Side-chain recognition between a nanobody and holo-[acyl-carrier-protein] synthase

The surface covered by the nanobody was a mostly helical patch on holo-[acyl-carrier-protein] synthase from Candidatus Calescamantes bacterium, where a tyrosine, a phenylalanine and several aliphatic side chains lay among charged and polar residues. All structures were models, and each replacement's effect on binding was computed rather than measured. Residues are numbered sequentially along each chain, not by an antibody scheme.

Target sequence: MMVKGVGIDIIRISRVEKVYSTHGERFLKRVFSDEEIRYILRSEAKFLERVASTFSAKEAVFKTIGMKRPIIFREIEIIRKPFPSVRIYGHTKDEALRKGIHQIFVSISHDGDLCITIAIAVG

Starting nanobody: QVQLVESGGGLVQAEGSLRLSCLVSGDRFSNYFAGWYRQAPGKQREFVARILINDVTDYADSVRGRFTISKDNSKKTLYLQMGSLQPEDTAVYYCRLSLGSTYWGQGTQVTVSS

Predicted structure:
């Protein structure tokens, strides 16, 4: 098993709040799967944190693959049961496999207004 | 800035009905978590009902089946239809919006007489 890529992303929850305030539910539906939205909506108090951390995790995962933008966000799904894990679909999956990536791990942390995700792609 | 104005409270006999309204000023009403809370004298403010941004509703067990929360995004108004009212429903009812920050109305008194 070899490390094929490392990605890190840091985002401010306040920046995510601004994006959501502008676009509302349309932003959520464009970026997140139904399962991700259910997780995000489980806690009103943590809503913005969960939007930010899930979005940041997708960015970190994308960086491990080294493919060209734009990101197809719905092709990178962050699952939170029991631990954060990653599912990849479609063109993003094809590209990951072409680069010898068979699994991607994520670790997510937040403190105050900051969310940070590290992603490690392995083959 | 978001401002919330409740209306529709009053005195009603047991088993009666009331409809509370909360008019919201400001942009993007549809982007907020919206809900109703209540506070009886000498008690803590307690959750009554909420409506999520995807329109899923949630109720306190004490009101489930008797109260219905709804909203009208075009009118920027949150509603609470209260049926089968009992004296224990007597309280000041507060409208609440949240997204990061929390906004409260001034409250409207509901009094249920036996």
């Amino acid at each position: 098993m070899m490390v094929k890529g490392v990605g890190i992303d840091i985002i401010r929850i306040s920046r995510v709040e601004k994006v959501y305030s502008t676009h509302g539910e349309r932003f959520l539906k464009r970026v997140f799967s139904d399962e991700e939205i259910r997780y995000i909506l489980r806690s009103e108090a943590k809503f913005l944190e969960r939007v930010a951390s899930t979005f940041s995790a997708k960015e970190a995962v994308f960086k491990t693959i080294g493919m060209k933008r734009p990101i197809i966000f719905r092709e990178i799904e962050i699952i939170r049961k029991p631990f954060p894990s990653v599912r990849i679909y479609g063109h993003t999956k094809d590209e990951a496999l072409r680069k010898g990536i068979h699994q991607i791990f994520v670790s997510i942390s937040h403190d105050g207004d900051l969310c940070i995700t590290i992603a490690i792609a392995v083959g | 800035q978001v401002q919330l104005v409740e209306s529709g409270g009053g005195l009603v006999q047991a088993e009666g009905s009331l409809r509370l309204s909360c008019l919201v000023s400001g942009d993007r009403f549809s982007n907020y978590f919206a809900g109703w809370y209540r506070q009886a004298p000498g008690k803590q403010r307690e959750f009554v009902a909420r409506i999520l941004i995807n329109d899923v509703t949630d109720y306190a067990d004490s009101v489930r089946g008797r109260f219905t929360i709804s909203k009208d995004n075009s009118k920027k108004t949150l509603y609470l239809q209260m049926g089968s009212l009992q004296p224990e429903d007597t309280a000041v009812y507060y409208c609440r919006l949240s997204l990061g920050s929390t906004y409260w109305g001034q409250g409207t008194q509901v009094t249920v007489s036996s």

In the starting binder's CDR1, R28 and N31 hydrogen-bonded to the target around Y20 and S21, while F33 rested against target L41, E44 and F47. From CDR2, I53 and N54 both met target L41. In CDR3, R96 and S98 engaged target E44, and L99 lay against target Y20, F47 and L48.

The first round, F33H/R96K, reduced predicted binding relative to the start. The variant could not be placed reliably, so its contacts were unknown. Histidine offers less nonpolar surface than phenylalanine, and lysine may not have reproduced arginine's salt bridge to target E44, but either replacement could have been responsible.

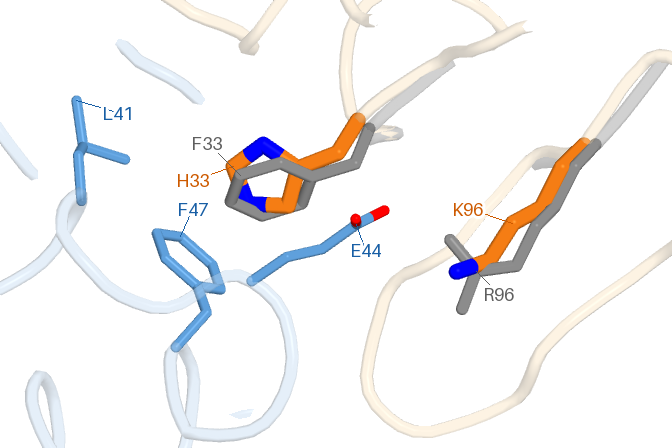
F33H/R96K is shown near target L41, E44 and F47, with old side chains gray, new ones orange and target residues blue. The close-ups each come from a single predicted structure, whose polar contacts are dashed; the text counts only contacts that most of the models share.

S98I/L99F, in CDR3, scored far below the start and yielded no dependable model of the complex. Isoleucine lacks the hydroxyl that had bonded to target E44, and a rigid ring may have fitted poorly where leucine had nestled among target Y20, F47 and L48.

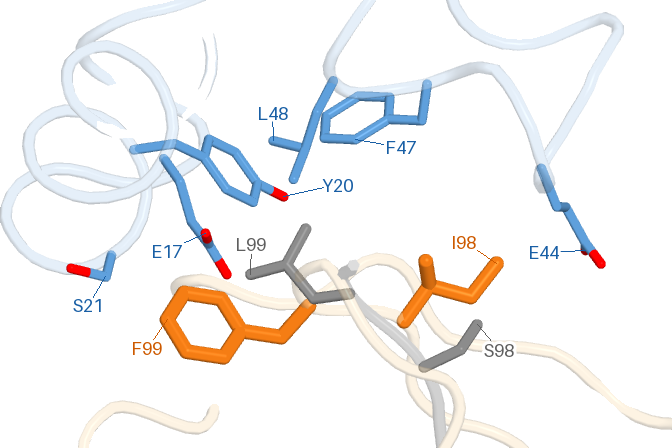
S98I/L99F is shown with target Y20, E44, F47 and L48.

With R28K/F33Y in CDR1, predicted binding was greatly reduced, and the binder's placement became uncertain. Arginine had bonded to the backbone of target S21 and touched T22, which the shorter lysine might not manage. Tyrosine added a hydroxyl to a ring that had faced nonpolar target L41 and F47, another possible cost.

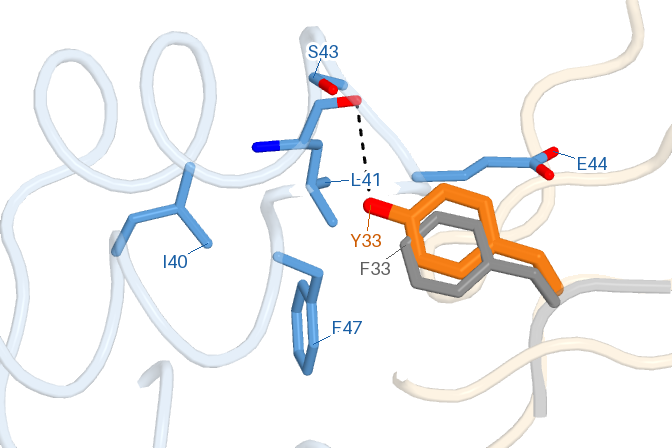
F33Y is shown beside target L41, E44 and F47.

The single CDR2 replacement I53Y scored below the start. Isoleucine had fitted against target Y20, L41 and F47. No trustworthy arrangement emerged for tyrosine, so crowding of this cluster by the larger ring remained an inference.

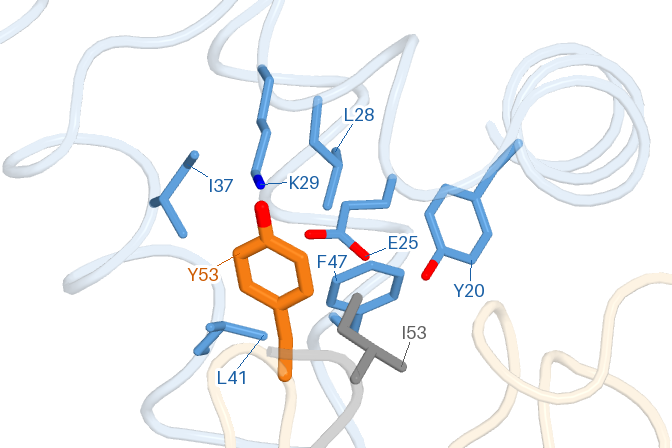
I53Y is shown among target Y20, L41 and F47.

The fifth round combined N31F/F33G and sharply reduced predicted binding. The new contacts could not be established, but both CDR1 positions lost their original chemistry: the amide that had bonded to the backbone of target S21, and the ring that had covered target L41, E44 and F47.

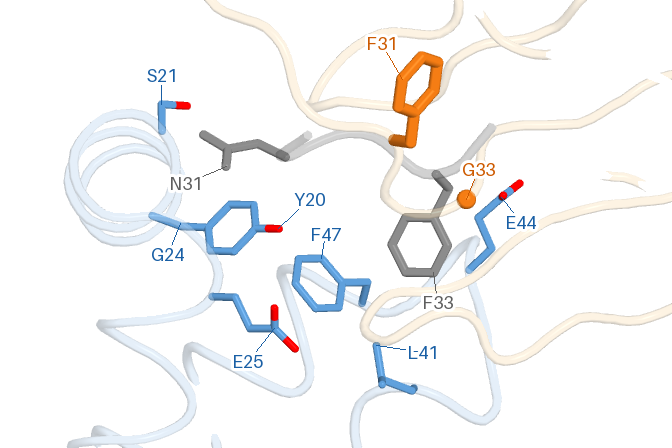
N31F/F33G is overlaid on the earlier pose near target Y20, S21, E44 and F47.

S98N scored below the start, which was still the best design so far. Asparagine remained against target E44 but no longer made serine's hydrogen bond, and binder R28 lost its contact with target T22. Giving up a polar bond without gaining a new partner probably contributed.

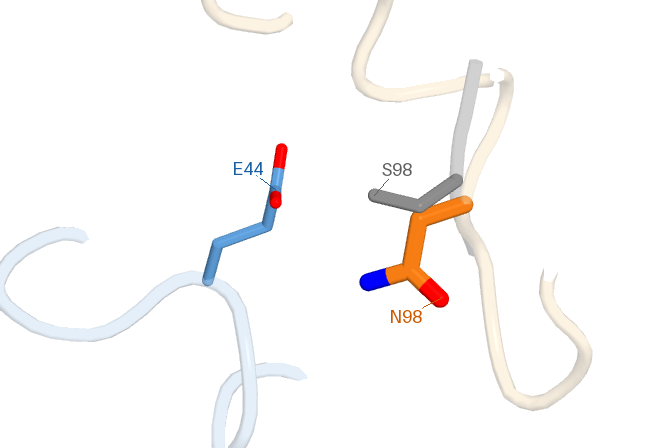
S98N is shown next to target E44.

I53P/G100S greatly improved predicted binding and became the best design so far. In CDR2, proline kept the contact with target L41 but relinquished isoleucine's contacts with Y20 and F47. In CDR3, where glycine had only grazed target L48, serine formed a hydrogen bond to target E17. Both replacements restrict backbone freedom and may have steadied their loops, although the round could not divide the credit between them.

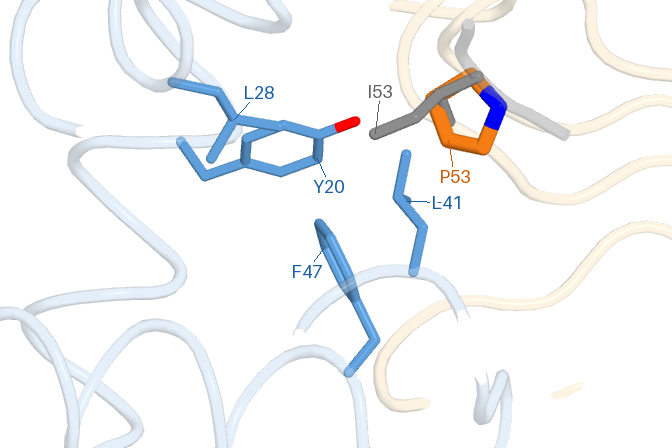
I53P is shown with target Y20, L28, L41 and F47.

Made on this new background, N31K/R96S reduced predicted binding. Lysine kept the binder's backbone hydrogen bond to target Y20 and stretched along the target from Y20 to G24, but lost asparagine's side-chain bonds to the target backbone. Serine at 96 had no lasting contact, so a salt bridge to target E44 disappeared. Added contact, including that of binder S98 with target E44, apparently did not compensate.

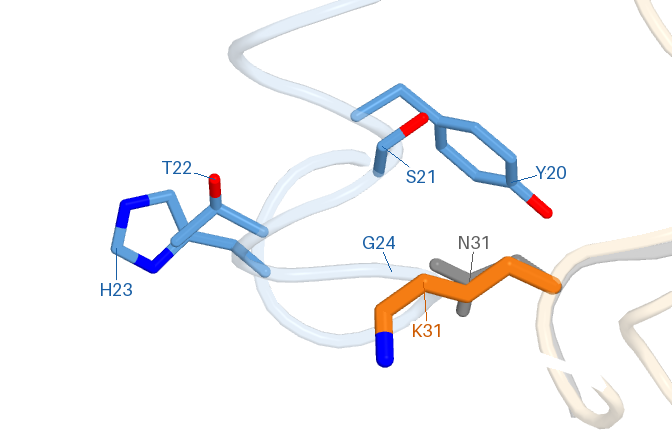
N31K is shown along target Y20 through G24.

N54F/S98R scored above the best design so far, and both replacements were carried forward. Asparagine at 54 had touched target L41, whereas phenylalanine lay against E25, L28, K29 and I37, with its backbone hydrogen-bonded to E25. These aliphatic side chains and the carbon stems of the charged ones plausibly suited a ring. Arginine at 98 exchanged serine's hydrogen bond for contact with target E44 and A45, while binder F33 lost touch with target L41. Neither replacement was tested alone.

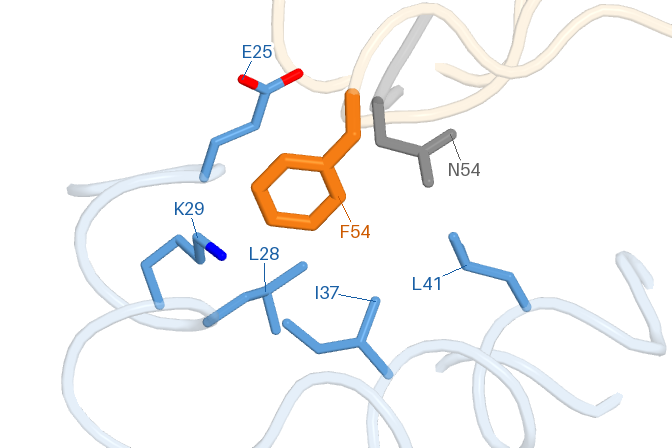
N54F is shown with target E25, L28, K29 and I37.

N31D left predicted binding essentially unchanged and was not kept. Aspartate preserved the backbone bond to target Y20. Both it and binder R28 now bonded to the side chain of target S21 instead of the target backbone, suggesting that one polar network could stand in for another.

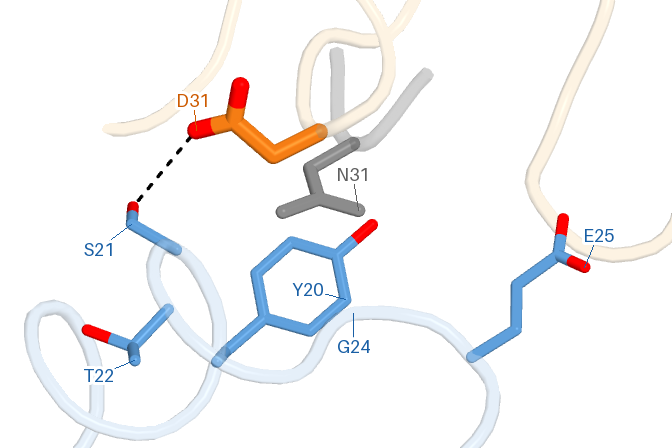
N31D is shown near target Y20, S21 and T22.

F33G/F54Y fell far below the best design so far. Tyrosine reproduced the contacts of phenylalanine at 54, but glycine at 33 lost target F47 and scarcely reached E44. The binder shifted, and its R28 and N31 lost bonds to the target backbone. This pattern pointed to the missing ring at 33, without ruling out a cost from the new hydroxyl.

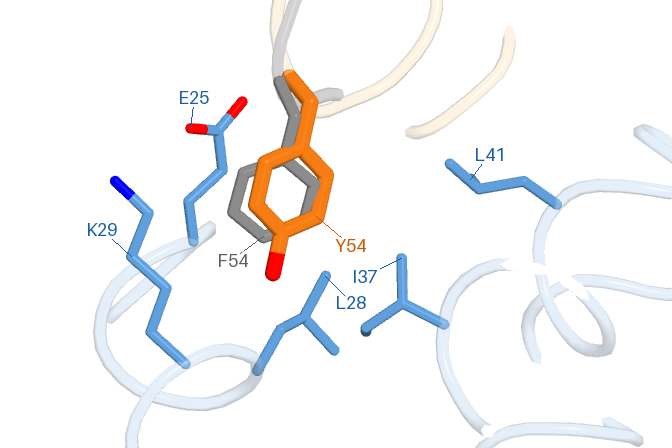
F54Y is shown beside target E25, L28, K29 and I37.

After S100V, predicted binding was about the same, and serine was retained. Valine leaned against target E17 without the hydrogen bond that serine had made. That bond therefore seemed replaceable, and was unlikely by itself to explain the earlier gain from I53P/G100S.

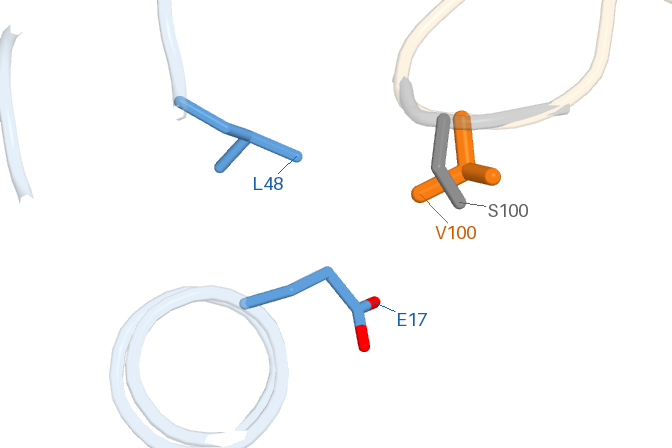
S100V is shown with target E17 and L48.

The CDR2 pair L52F/F54R reduced predicted binding by a wide margin. Phenylalanine at 52 only brushed target L41, against which leucine had rested. Arginine at 54 gained a salt bridge to target E25 but abandoned L28, K29 and I37. A new charge pair was apparently a poor exchange for the nonpolar contact lost at the two positions.

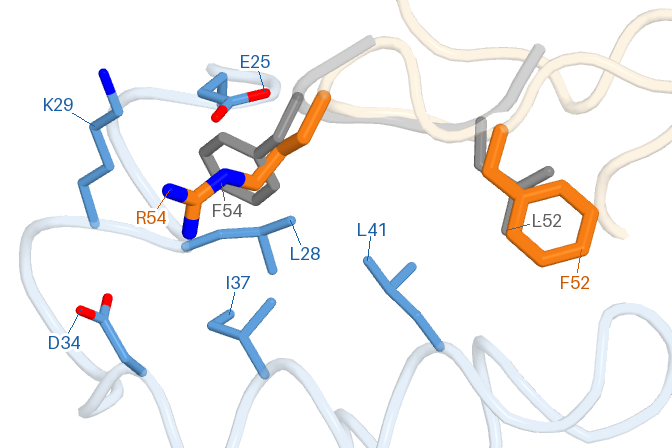
L52F/F54R is shown near target E25, L28, I37 and L41.

P53T/D55E, in the same loop, scored below the best design so far. Threonine hydrogen-bonded to target Y20 and E25 and touched L41 and F47, while glutamate at 55 lost aspartate's marginal contact with target E25. The richer contacts did not explain the result; the loss of proline's rigidity was one possibility.

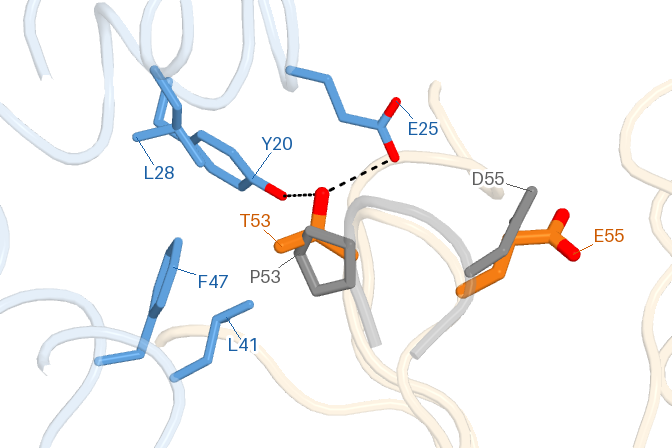
P53T/D55E is shown with target Y20, E25, L41 and F47.

N31E/R50E strongly reduced predicted binding, leaving no reliable placement. R50, in the binder's CDR2, had formed a salt bridge with target E44, so reversing its charge probably turned attraction into repulsion. Glutamate at 31 may also have been too long for the bonds near target Y20 and S21; its charge alone was a weaker explanation, since aspartate had been tolerated.

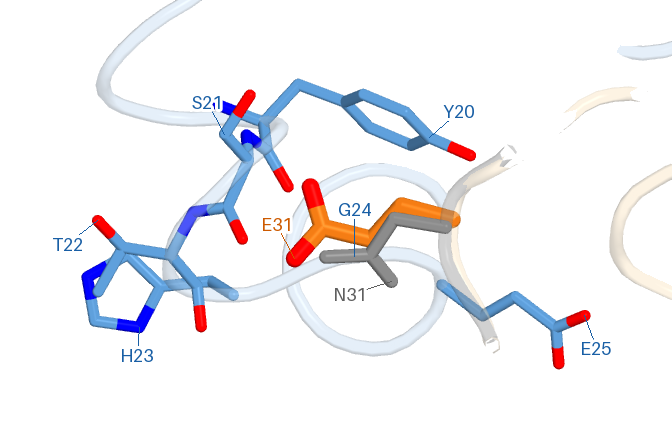
N31E is overlaid on the earlier pose beside target Y20 through E25.

F33Y/R96L scored below the best design so far. Tyrosine met target E44 and F47 just as phenylalanine had, but leucine at 96 found no stable partner, and binder R98 lost target A45. Removal of the salt bridge from binder R96 to target E44 was the most visible cause, though not an isolated one.

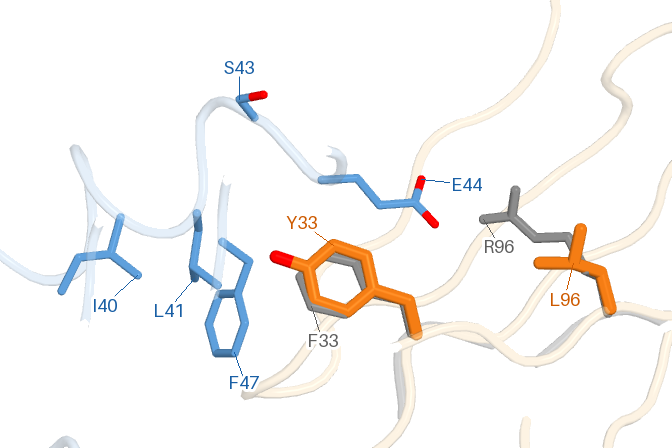
F33Y/R96L is shown near target L41, E44 and F47.

P53Y on its own greatly reduced predicted binding. Tyrosine reached target E25, I37 and F47 in addition to L41, so a shortage of contacts was not the explanation. Together with I53Y, the result suggested that this part of CDR2 accommodated a bulky ring poorly.

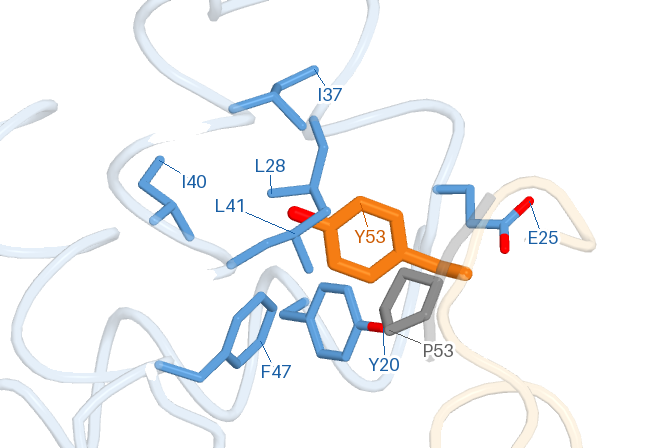
P53Y is shown among target E25, I37, L41 and F47.

L52K improved predicted binding and was kept. Leucine had made nonpolar contact with target L41, whereas lysine hydrogen-bonded to that residue's backbone. Carbonyl groups near the end of a helix often lack partners within it, and a flexible side chain ending in an amine may have been well suited to reach one.

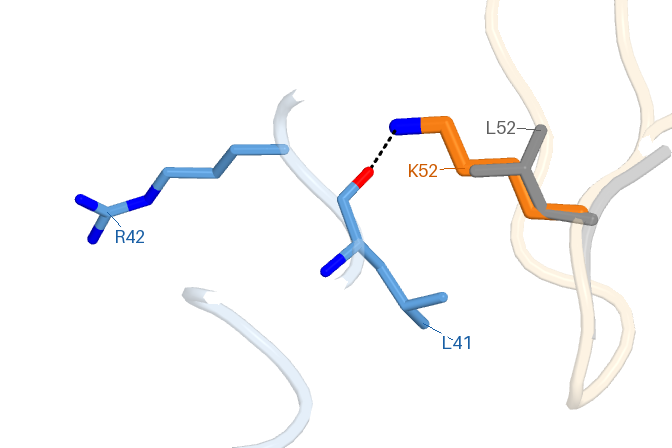
L52K is shown beside target L41 and R42.

The best design overall carried L52K/I53P/N54F/S98R/G100S. It scored far above the start, and its interface was modelled with confidence.

Final nanobody: QVQLVESGGGLVQAEGSLRLSCLVSGDRFSNYFAGWYRQAPGKQREFVARIKPFDVTDYADSVRGRFTISKDNSKKTLYLQMGSLQPEDTAVYYCRLRLSSTYWGQGTQVTVSS

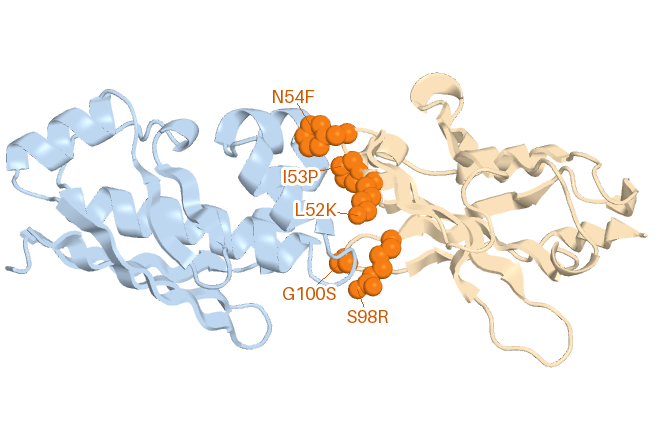
The final complex is shown with the target pale blue, the binder pale orange and side chains that differ from the start as orange spheres.

The predictions favored a binder that covered the target's nonpolar patches with F33, F54 and L99, and met target E44 with the positive charges of R50 and R96. In CDR2, they favored lysine at 52 to reach the backbone of target L41, compact proline at 53, and an aromatic ring at 54 facing target L28 and I37. Binder position 31 suited a short polar side chain, working with R28 near target S21. Position 100 accepted serine or valine, and arginine at 98 was favored in company with F54.

The predictions disfavored tyrosine at binder position 53 and asparagine at 98. They also went against designs that replaced F33, R50, R96 or L99, enlarged residue 31, or put arginine at 54, although that evidence came from paired replacements. Additional contacts alone were no assurance of better predicted binding.